The most distinctive residue of this site is an aspartate near the end of a helix, next to a histidine and facing a lysine on a nearby strand. The target is a short-chain dehydrogenase/reductase family oxidoreductase from Parascardovia denticolens, and the binder is an antibody Fv.

Target sequence: MTKVAIVTGGAQGIGEGISRQLAEDGFAVAVADINKEQADKVAAEIGGKGYYVNVASHEDVKKLVADVVADHGRLDVMVNNAGIRRIEPFLEMTDKGLGRHRGHQHQRRLLRDV

Starting Fv: VH: QVQLQESGPGLVAPSQSLSITCTVSGFSLTFYSINWVRQPPGKGLEWLGMISKFGGTGYNSALKSRLSISKDNSKSQVFLKMNSLHTDDTARYYCARQHWTDLDYWGQGTTLTVSS VL: DIVLTQSPASLSASVGETVTITCRASGNINNLLAWYQQKQGKSPQLLVYSASRLQDGVPSRFSGSGSGTQYSLKINSLQPEDFGSYYCQHLDDDSSTFGGGTKLEIK

Predicted starting complex, target first:
Amino acid sequence: MTKVAIVTGGAQGIGEGISRQLAEDGFAVAVADINKEQADKVAAEIGGKGYYVNVASHEDVKKLVADVVADHGRLDVMVNNAGIRRIEPFLEMTDKGLGRHRGHQHQRRLLRDV
Amino acid sequence: QVQLQESGPGLVAPSQSLSITCTVSGFSLTFYSINWVRQPPGKGLEWLGMISKFGGTGYNSALKSRLSISKDNSKSQVFLKMNSLHTDDTARYYCARQHWTDLDYWGQGTTLTVSS
Amino acid sequence: DIVLTQSPASLSASVGETVTITCRASGNINNLLAWYQQKQGKSPQLLVYSASRLQDGVPSRFSGSGSGTQYSLKINSLQPEDFGSYYCQHLDDDSSTFGGGTKLEIK
């Protein structure tokens, strides 16, 4: 099964670079950004899918995760790179709630920077 | 914009081989897989096979011994080859872009007639 | 290999009616199911992906549902432009199959 990654702030700067590298490594990349139009553009270039997210909104982040799992059936990696530094644990993904993504566990606690 | 276009010989004799080219634009074959699908006149869709973005292939098990799919990323072209043609291979042949778990863009198709 | 059994094979309905087309898989396909519409003489067009996700630009009167081995496409308030054939498809990383199709005729 193709592994799935979310990259927040993924449509620009360092986040765009991360998005492209993950796609080259074989991930299905959810390019998440507050700029939805740019997220769609980057995603289309790398075979991914664009999503809107405001990382300052917990509800937006929850919706993003739910939508990615609904669109692909799994989530393996989440890269928090939106330029807001947050100290929050990655939300636990279960077999019952958000699909079946029992990928590499060490990547669930992702890079957070500005 | 995303486009796919099939081109092929139109008419081929039985026992000969088929070669159809899918030329794509608006996206890169290094990031998208391509699927081949055919439709006999008045009948349903039949999946033939695919080539992944990394060049791996999968084939319809009933046709596997006769099919070969390859691509040239630099020319934005995907090739379908089918050997030992029968009249039952008469159909419209499509290439389609795979996005994650679905086929989001299709070519217009090209008709192959296998007739003696 | 997964087999998709689609029903009915043909269906007639009037404008404004609601219709449901079903697709049964021979094994659990984990919502990896798409629905396509094909109008006569045209290429297929994606309607629904991942069992229930509506493709951009597709009218909201279309909806997909189901899980495991049982899936459905529902068309509410049928319109004249909905005439054509409908196909379900299961696509895995390197394999795929289509259902046999449903021809929808508008009375």

All structures here, and every verdict on whether a change helps or hurts binding, come from computation rather than measurement. Numbering runs sequentially along each chain, not by an antibody scheme. Binder residues are marked VH or VL, and unmarked residues belong to the target. The starting Fv is the first lead.

## Candidate 1

VL N30E+S50N+R53N gives a large predicted loss. In CDR-L2 of the lead, VL Ser50 hydrogen-bonds to the backbone of Asp71, while VL Arg53 forms salt bridges with Asp67 and Asp71. VL Asn30 in CDR-L1 has no stable contact. The variant cannot be placed reliably, but removing a positive charge beside this acidic helix is a plausible cause.

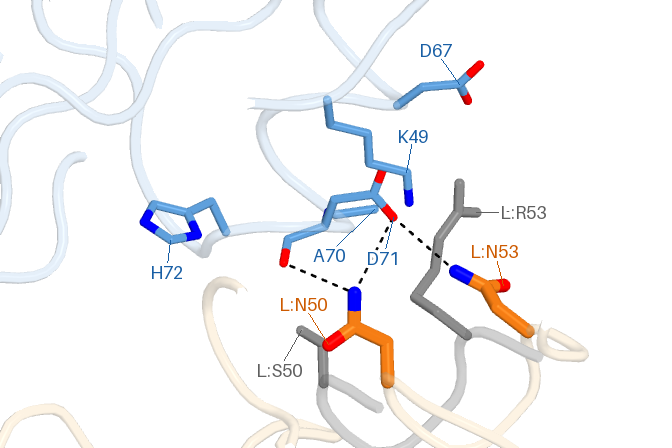
VL S50N and R53N near Asp67, Ala70 and Asp71, with old side chains gray, new ones orange and target residues blue. Throughout, dashed lines are the polar contacts of just the one model drawn; some don't hold up in repeat predictions, and the text doesn't count them.

## Candidate 2

VH K53I+W100T is predicted to be strongly deleterious. VH Lys53 in CDR-H2 only grazes the target. VH Trp100 in CDR-H3, however, lies against Ala28, Gly48, Lys49, Asp71 and His72 and hydrogen-bonds to the Gly47 backbone. No convincing pose emerges, probably because threonine cannot cover that surface.

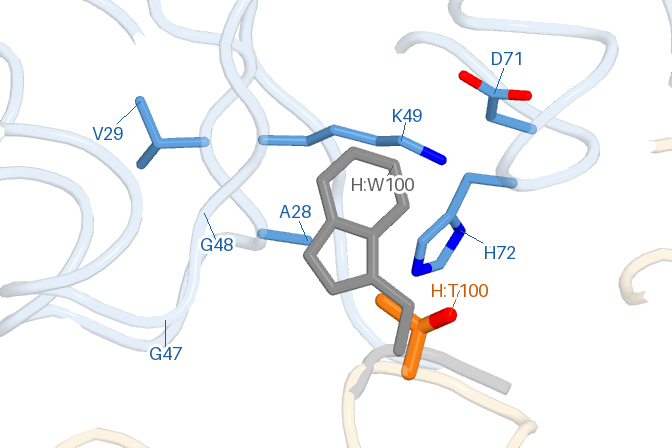
VH W100T, overlaid on the earlier pose, among Ala28, Gly47, Lys49 and His72.

## Candidate 3

VH Y32F+K53T with VL N30L produces a large predicted loss. VH Tyr32 in CDR-H1 rests on Gly47 and hydrogen-bonds to the Ala44 backbone, and phenylalanine lacks its hydroxyl. The other replaced residues make little contact, but without a dependable pose the blame stays uncertain.

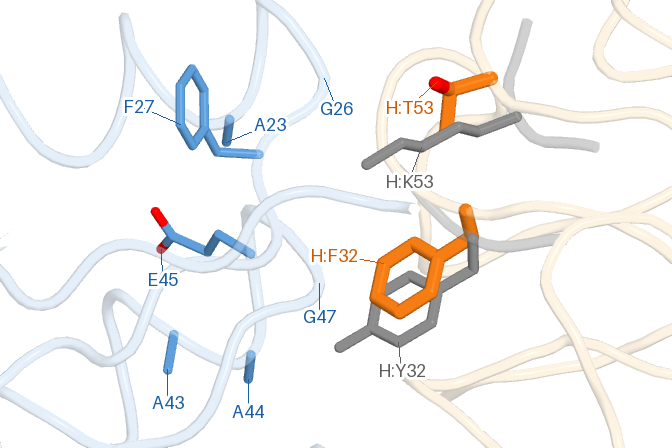
VH Y32F and K53T near Ala23, Gly26, Ala44 and Gly47.

## Candidate 4

VH F31W alone is predicted to be strongly deleterious. VH Phe31 in CDR-H1 nestles against Ala23, Glu24 and Ile46, between two helices. The tryptophan variant has no trustworthy pose, suggesting that the larger ring fits this spot poorly.

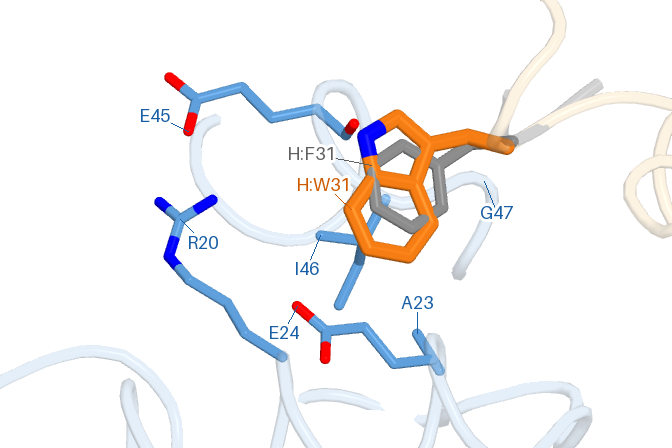
VH F31W beside Ala23, Glu24 and Ile46.

## Candidate 5

For VH F31H with VL D92E+D93L, the predicted loss is large. Histidine puts a polar ring where VH Phe31 packed. In CDR-L3, VL Asp92 only brushes Met1, but VL Asp93 hydrogen-bonds to the backbone of Met1 and Thr2, which a leucine side chain cannot do. The binding mode becomes uncertain, and either region could be responsible.

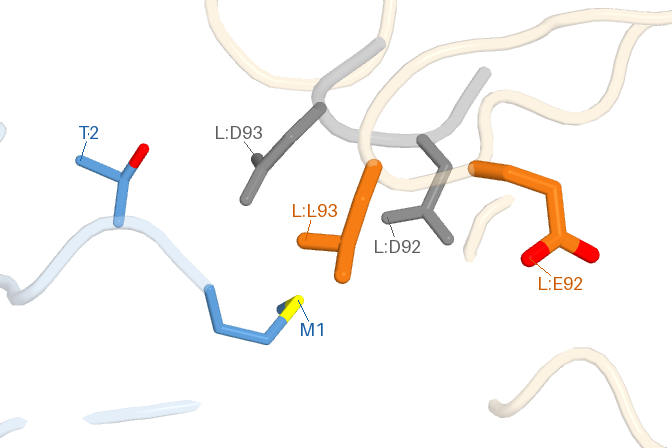
VL D92E and D93L, overlaid on the earlier pose, beside Met1 and Thr2.

## Candidate 6

VH T30R+G56E with VL L32M brings a predicted gain and becomes the current lead. VH Thr30 in CDR-H1 had no lasting contact, whereas the longer, positive arginine forms a salt bridge with Glu24. VH Glu56 in CDR-H2 stays clear of the target, and VL Met32 in CDR-L1 grazes Met1 as leucine did. The salt bridge is the likeliest explanation, though it is not tested separately.

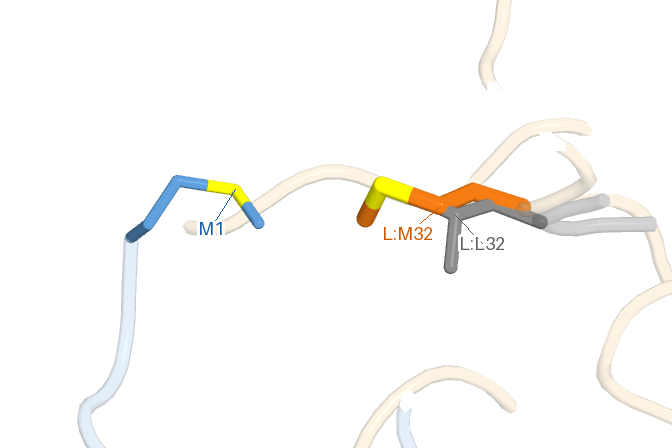
VL L32M next to Met1.

## Candidate 7

VH F54Y with VL Y49N+R53I is predicted to be deleterious. In CDR-H2, VH Tyr54 keeps the packing on Gly26 and adds a backbone hydrogen bond there, as does VH Lys53. But the framework residue VL Tyr49 gives up hydrogen bonds to Lys49 and Asp71, and VL Ile53 cannot keep the Asp71 salt bridge. The VL losses seem to outweigh the VH additions.

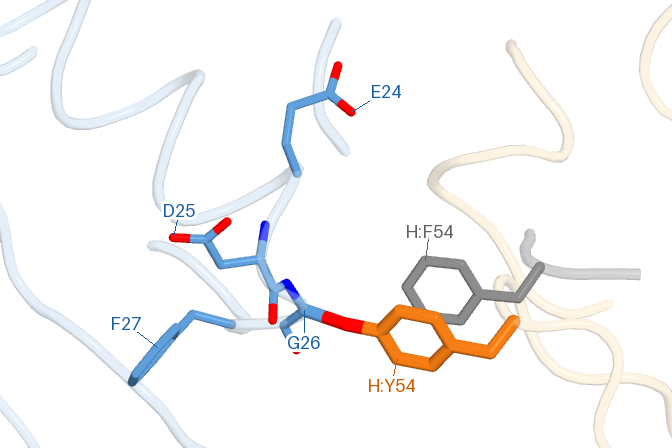
VH F54Y beside Asp25, Gly26 and Phe27.

## Candidate 8

VH F54M is predicted to be beneficial and joins the current lead. Methionine sits on Gly26 as phenylalanine did. Meanwhile VH Lys53 gains a hydrogen bond to the Phe27 backbone, VL Met32 reaches His72, and VL Tyr49 loses its contacts with Lys49 and Asp71. A flexible side chain may let the Fv settle better against this loop.

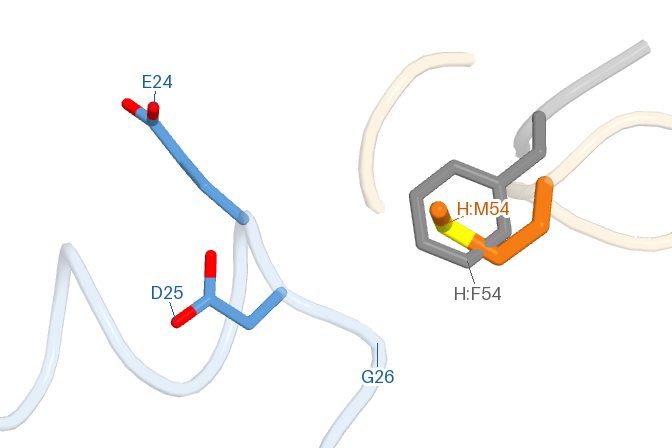
VH F54M beside Glu24, Asp25 and Gly26.

## Candidate 9

A large predicted loss follows VH W100Y. Tyrosine still touches Ala28 and His72, but loses Val29, Ala30, Gly48, Lys49, Asp71 and the Gly47 backbone hydrogen bond. VH Met54 also leaves Gly26, and a regained bond from VL Tyr49 to Lys49 does not compensate. Being aromatic is apparently insufficient: the site seems to need the breadth and NH donor of an indole.

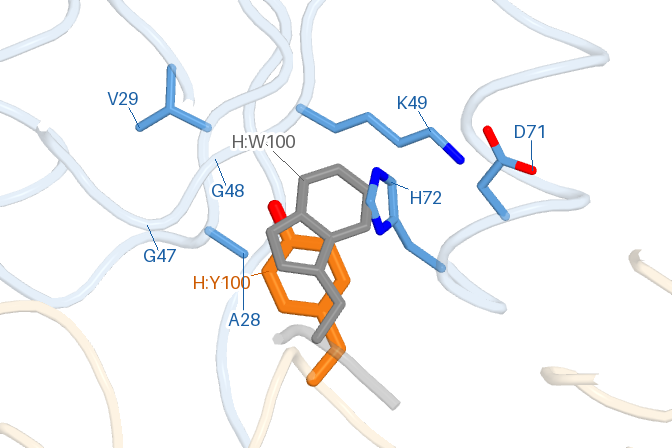
VH W100Y among Ala28, Val29, Gly47, Lys49 and His72.

## Candidate 10

VH Y32L with VL N30W+S50R is predicted to be strongly deleterious. VH Leu32 stays on Gly47 but loses the Ala44 hydrogen bond. VL Arg50 keeps serine's backbone bond to Ala70 but not the one to Asp71, and VL Trp30 finds no steady partner. VL Arg53 also loses Asp67, so extra positive charge brings no new salt bridge here.

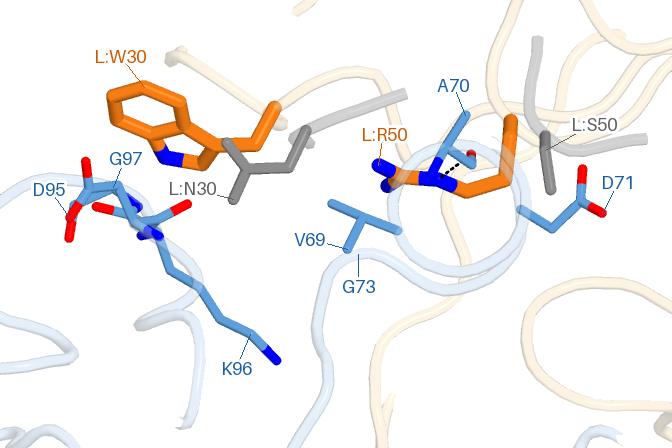
VL S50R and N30W, with Ala70, Asp71 and Lys96 among the target residues drawn.

## Candidate 11

VH F31R with VL R53A results in a large predicted loss. The pair swaps the ring on Ala23 and Ile46 for a charged chain and removes the salt bridges to Asp67 and Asp71. With no reliable pose, their effects cannot be separated.

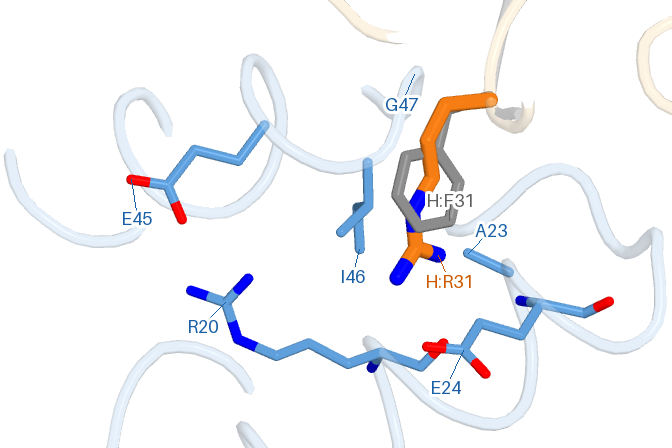
VH F31R, overlaid on the earlier pose, near Ala23, Glu24 and Ile46.

## Candidate 12

VH W100K with VL S50Y is predicted to be strongly deleterious. Lysine offers none of the indole's flat surface, and tyrosine adds bulk where VL Ser50 bonded to the backbone of Ala70 and Asp71. The model finds no credible placement. Given candidate 9, losing the tryptophan may be enough to explain this.

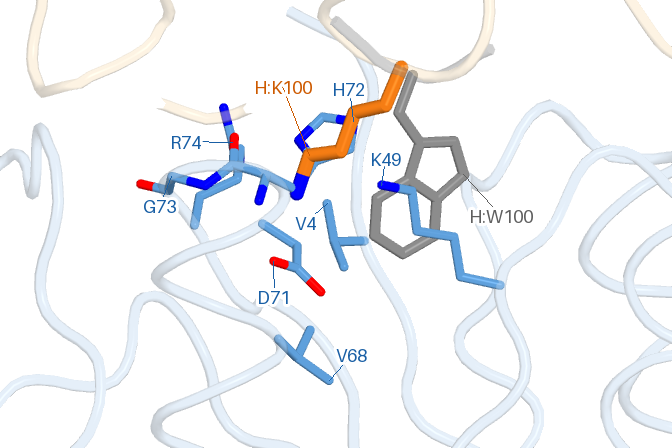
VH W100K, overlaid on the earlier pose, near Lys49, Asp71 and His72.

## Candidate 13

With VH Y32L+H99T+T101Y, the predicted loss is large. VH Leu32 again lacks the Ala44 bond. In CDR-H3, VH Thr99 touches Gly47 but loses histidine's Gly48 backbone bond and Lys49 packing. VH Tyr101 reaches His72 and VH Asp102 pairs with Lys49, yet these additions apparently cannot replace the lost backbone bonds.

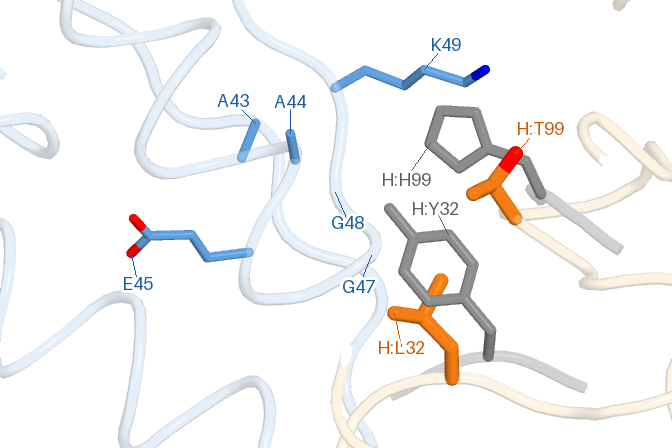
VH Y32L and H99T along Ala44, Gly47, Gly48 and Lys49.

## Candidate 14

VL D93F gives a predicted loss. Phenylalanine lies against Thr2 and Ala28 but gives up aspartate's hydrogen bonds to Met1 and Thr2. Farther away, VH Trp100 loses Asp71 and VL Arg53 loses Asp67. The target's N-terminal segment seems to prefer a polar partner to extra hydrophobic surface.

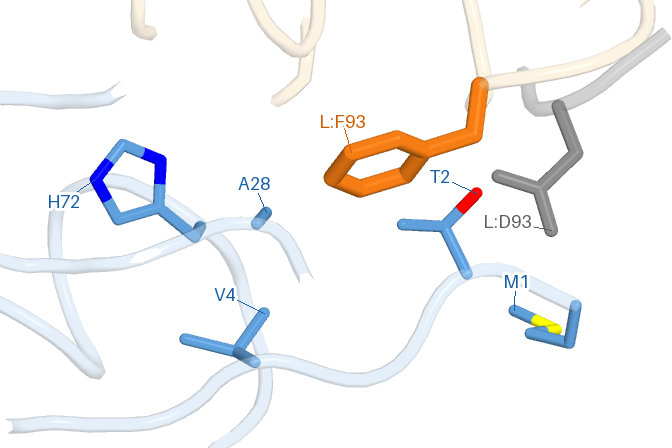
VL D93F near Met1, Thr2 and Ala28.

## Candidate 15

On its own, VL N30W is predicted to be deleterious. Neither residue holds a steady target contact, although VL Asp93 loses a hydrogen bond to Thr2. The effect may be indirect, and the contacts do not really explain it.

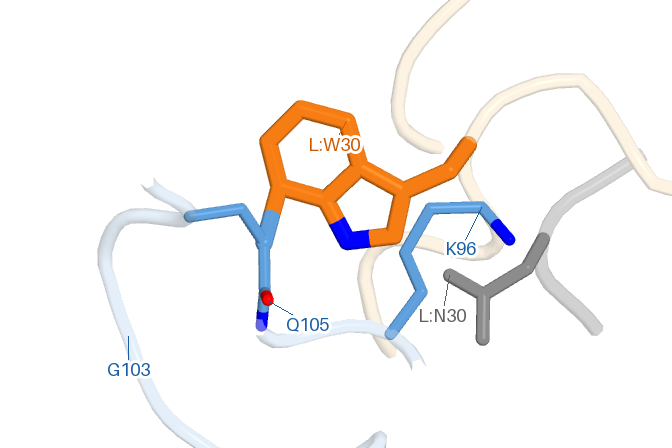
VL N30W with Lys96, Gly103 and Gln105.

## Candidate 16

VH F31N with VL D93S leads to a large predicted loss. VH Asn31 keeps Ile46 and bonds to the Glu45 backbone, but leaves Ala23 and Glu24. VL Ser93 touches Met1 without aspartate's hydrogen bonds. The VH Arg30 salt bridge and the bond from VH Trp100 to Gly47 also disappear, suggesting that the smaller residues loosen the wider interface.

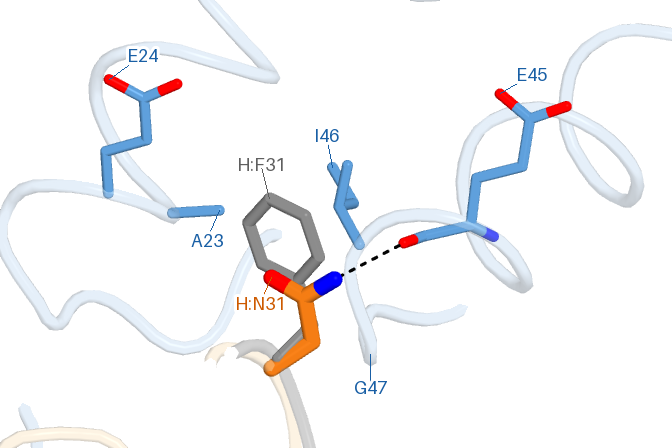
VH F31N near Ala23, Glu24, Glu45 and Ile46.

## Candidate 17

VH T101L with VL R53K is predicted to be beneficial and becomes the current lead. In CDR-H3, VH Thr101 only skimmed Asp71, whereas leucine packs against His72. VL Lys53 keeps the Asp71 salt bridge but not the one to Asp67, and VL Ser50 loses its Asp71 backbone bond. Added nonpolar packing with the charge retained is a reasonable explanation, though neither change is isolated.

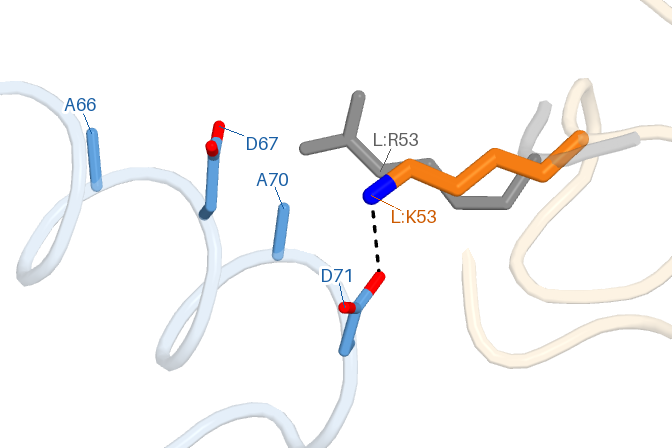
VL R53K near Asp67, Ala70 and Asp71.

## The resulting design

Candidate 17 is the best overall, with a confidently modelled interface and a large predicted gain over the start. It carries VH T30R+F54M+G56E+T101L and VL L32M+R53K.

Final Fv: VH: QVQLQESGPGLVAPSQSLSITCTVSGFSLRFYSINWVRQPPGKGLEWLGMISKMGETGYNSALKSRLSISKDNSKSQVFLKMNSLHTDDTARYYCARQHWLDLDYWGQGTTLTVSS VL: DIVLTQSPASLSASVGETVTITCRASGNINNMLAWYQQKQGKSPQLLVYSASKLQDGVPSRFSGSGSGTQYSLKINSLQPEDFGSYYCQHLDDDSSTFGGGTKLEIK

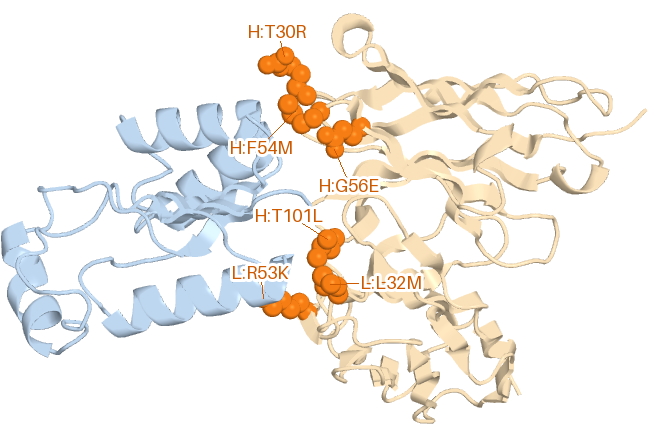
The final complex, with the target pale blue, the binder pale orange and side chains that differ from the start as orange spheres.

## What this target wants

The predictions favor tryptophan at VH 100, spanning the Ala28–Ala30 strand, the Gly47–Gly48 loop and His72, and phenylalanine at VH 31 against Ala23, Glu24 and Ile46. They also favor hydrogen bonds to exposed backbone, from VH Tyr32 to Ala44 and VH His99 to Gly48, along with VL Asp93 at Thr2.

Around that core, the preferred designs place positive side chains at VH 30 for Glu24 and VL 53 for Asp71, methionine at VH 54 over Gly26, and leucine at VH 101 against His72. Of these, only the methionine is supported by a single change.

The predictions argue against replacing VH Trp100 or VH Phe31, even with another aromatic, and against bulky rings at VL 30 or VL 93. Removing the charge at VL 53 or the hydroxyl at VH 32 also looks risky, although both are seen only alongside other changes.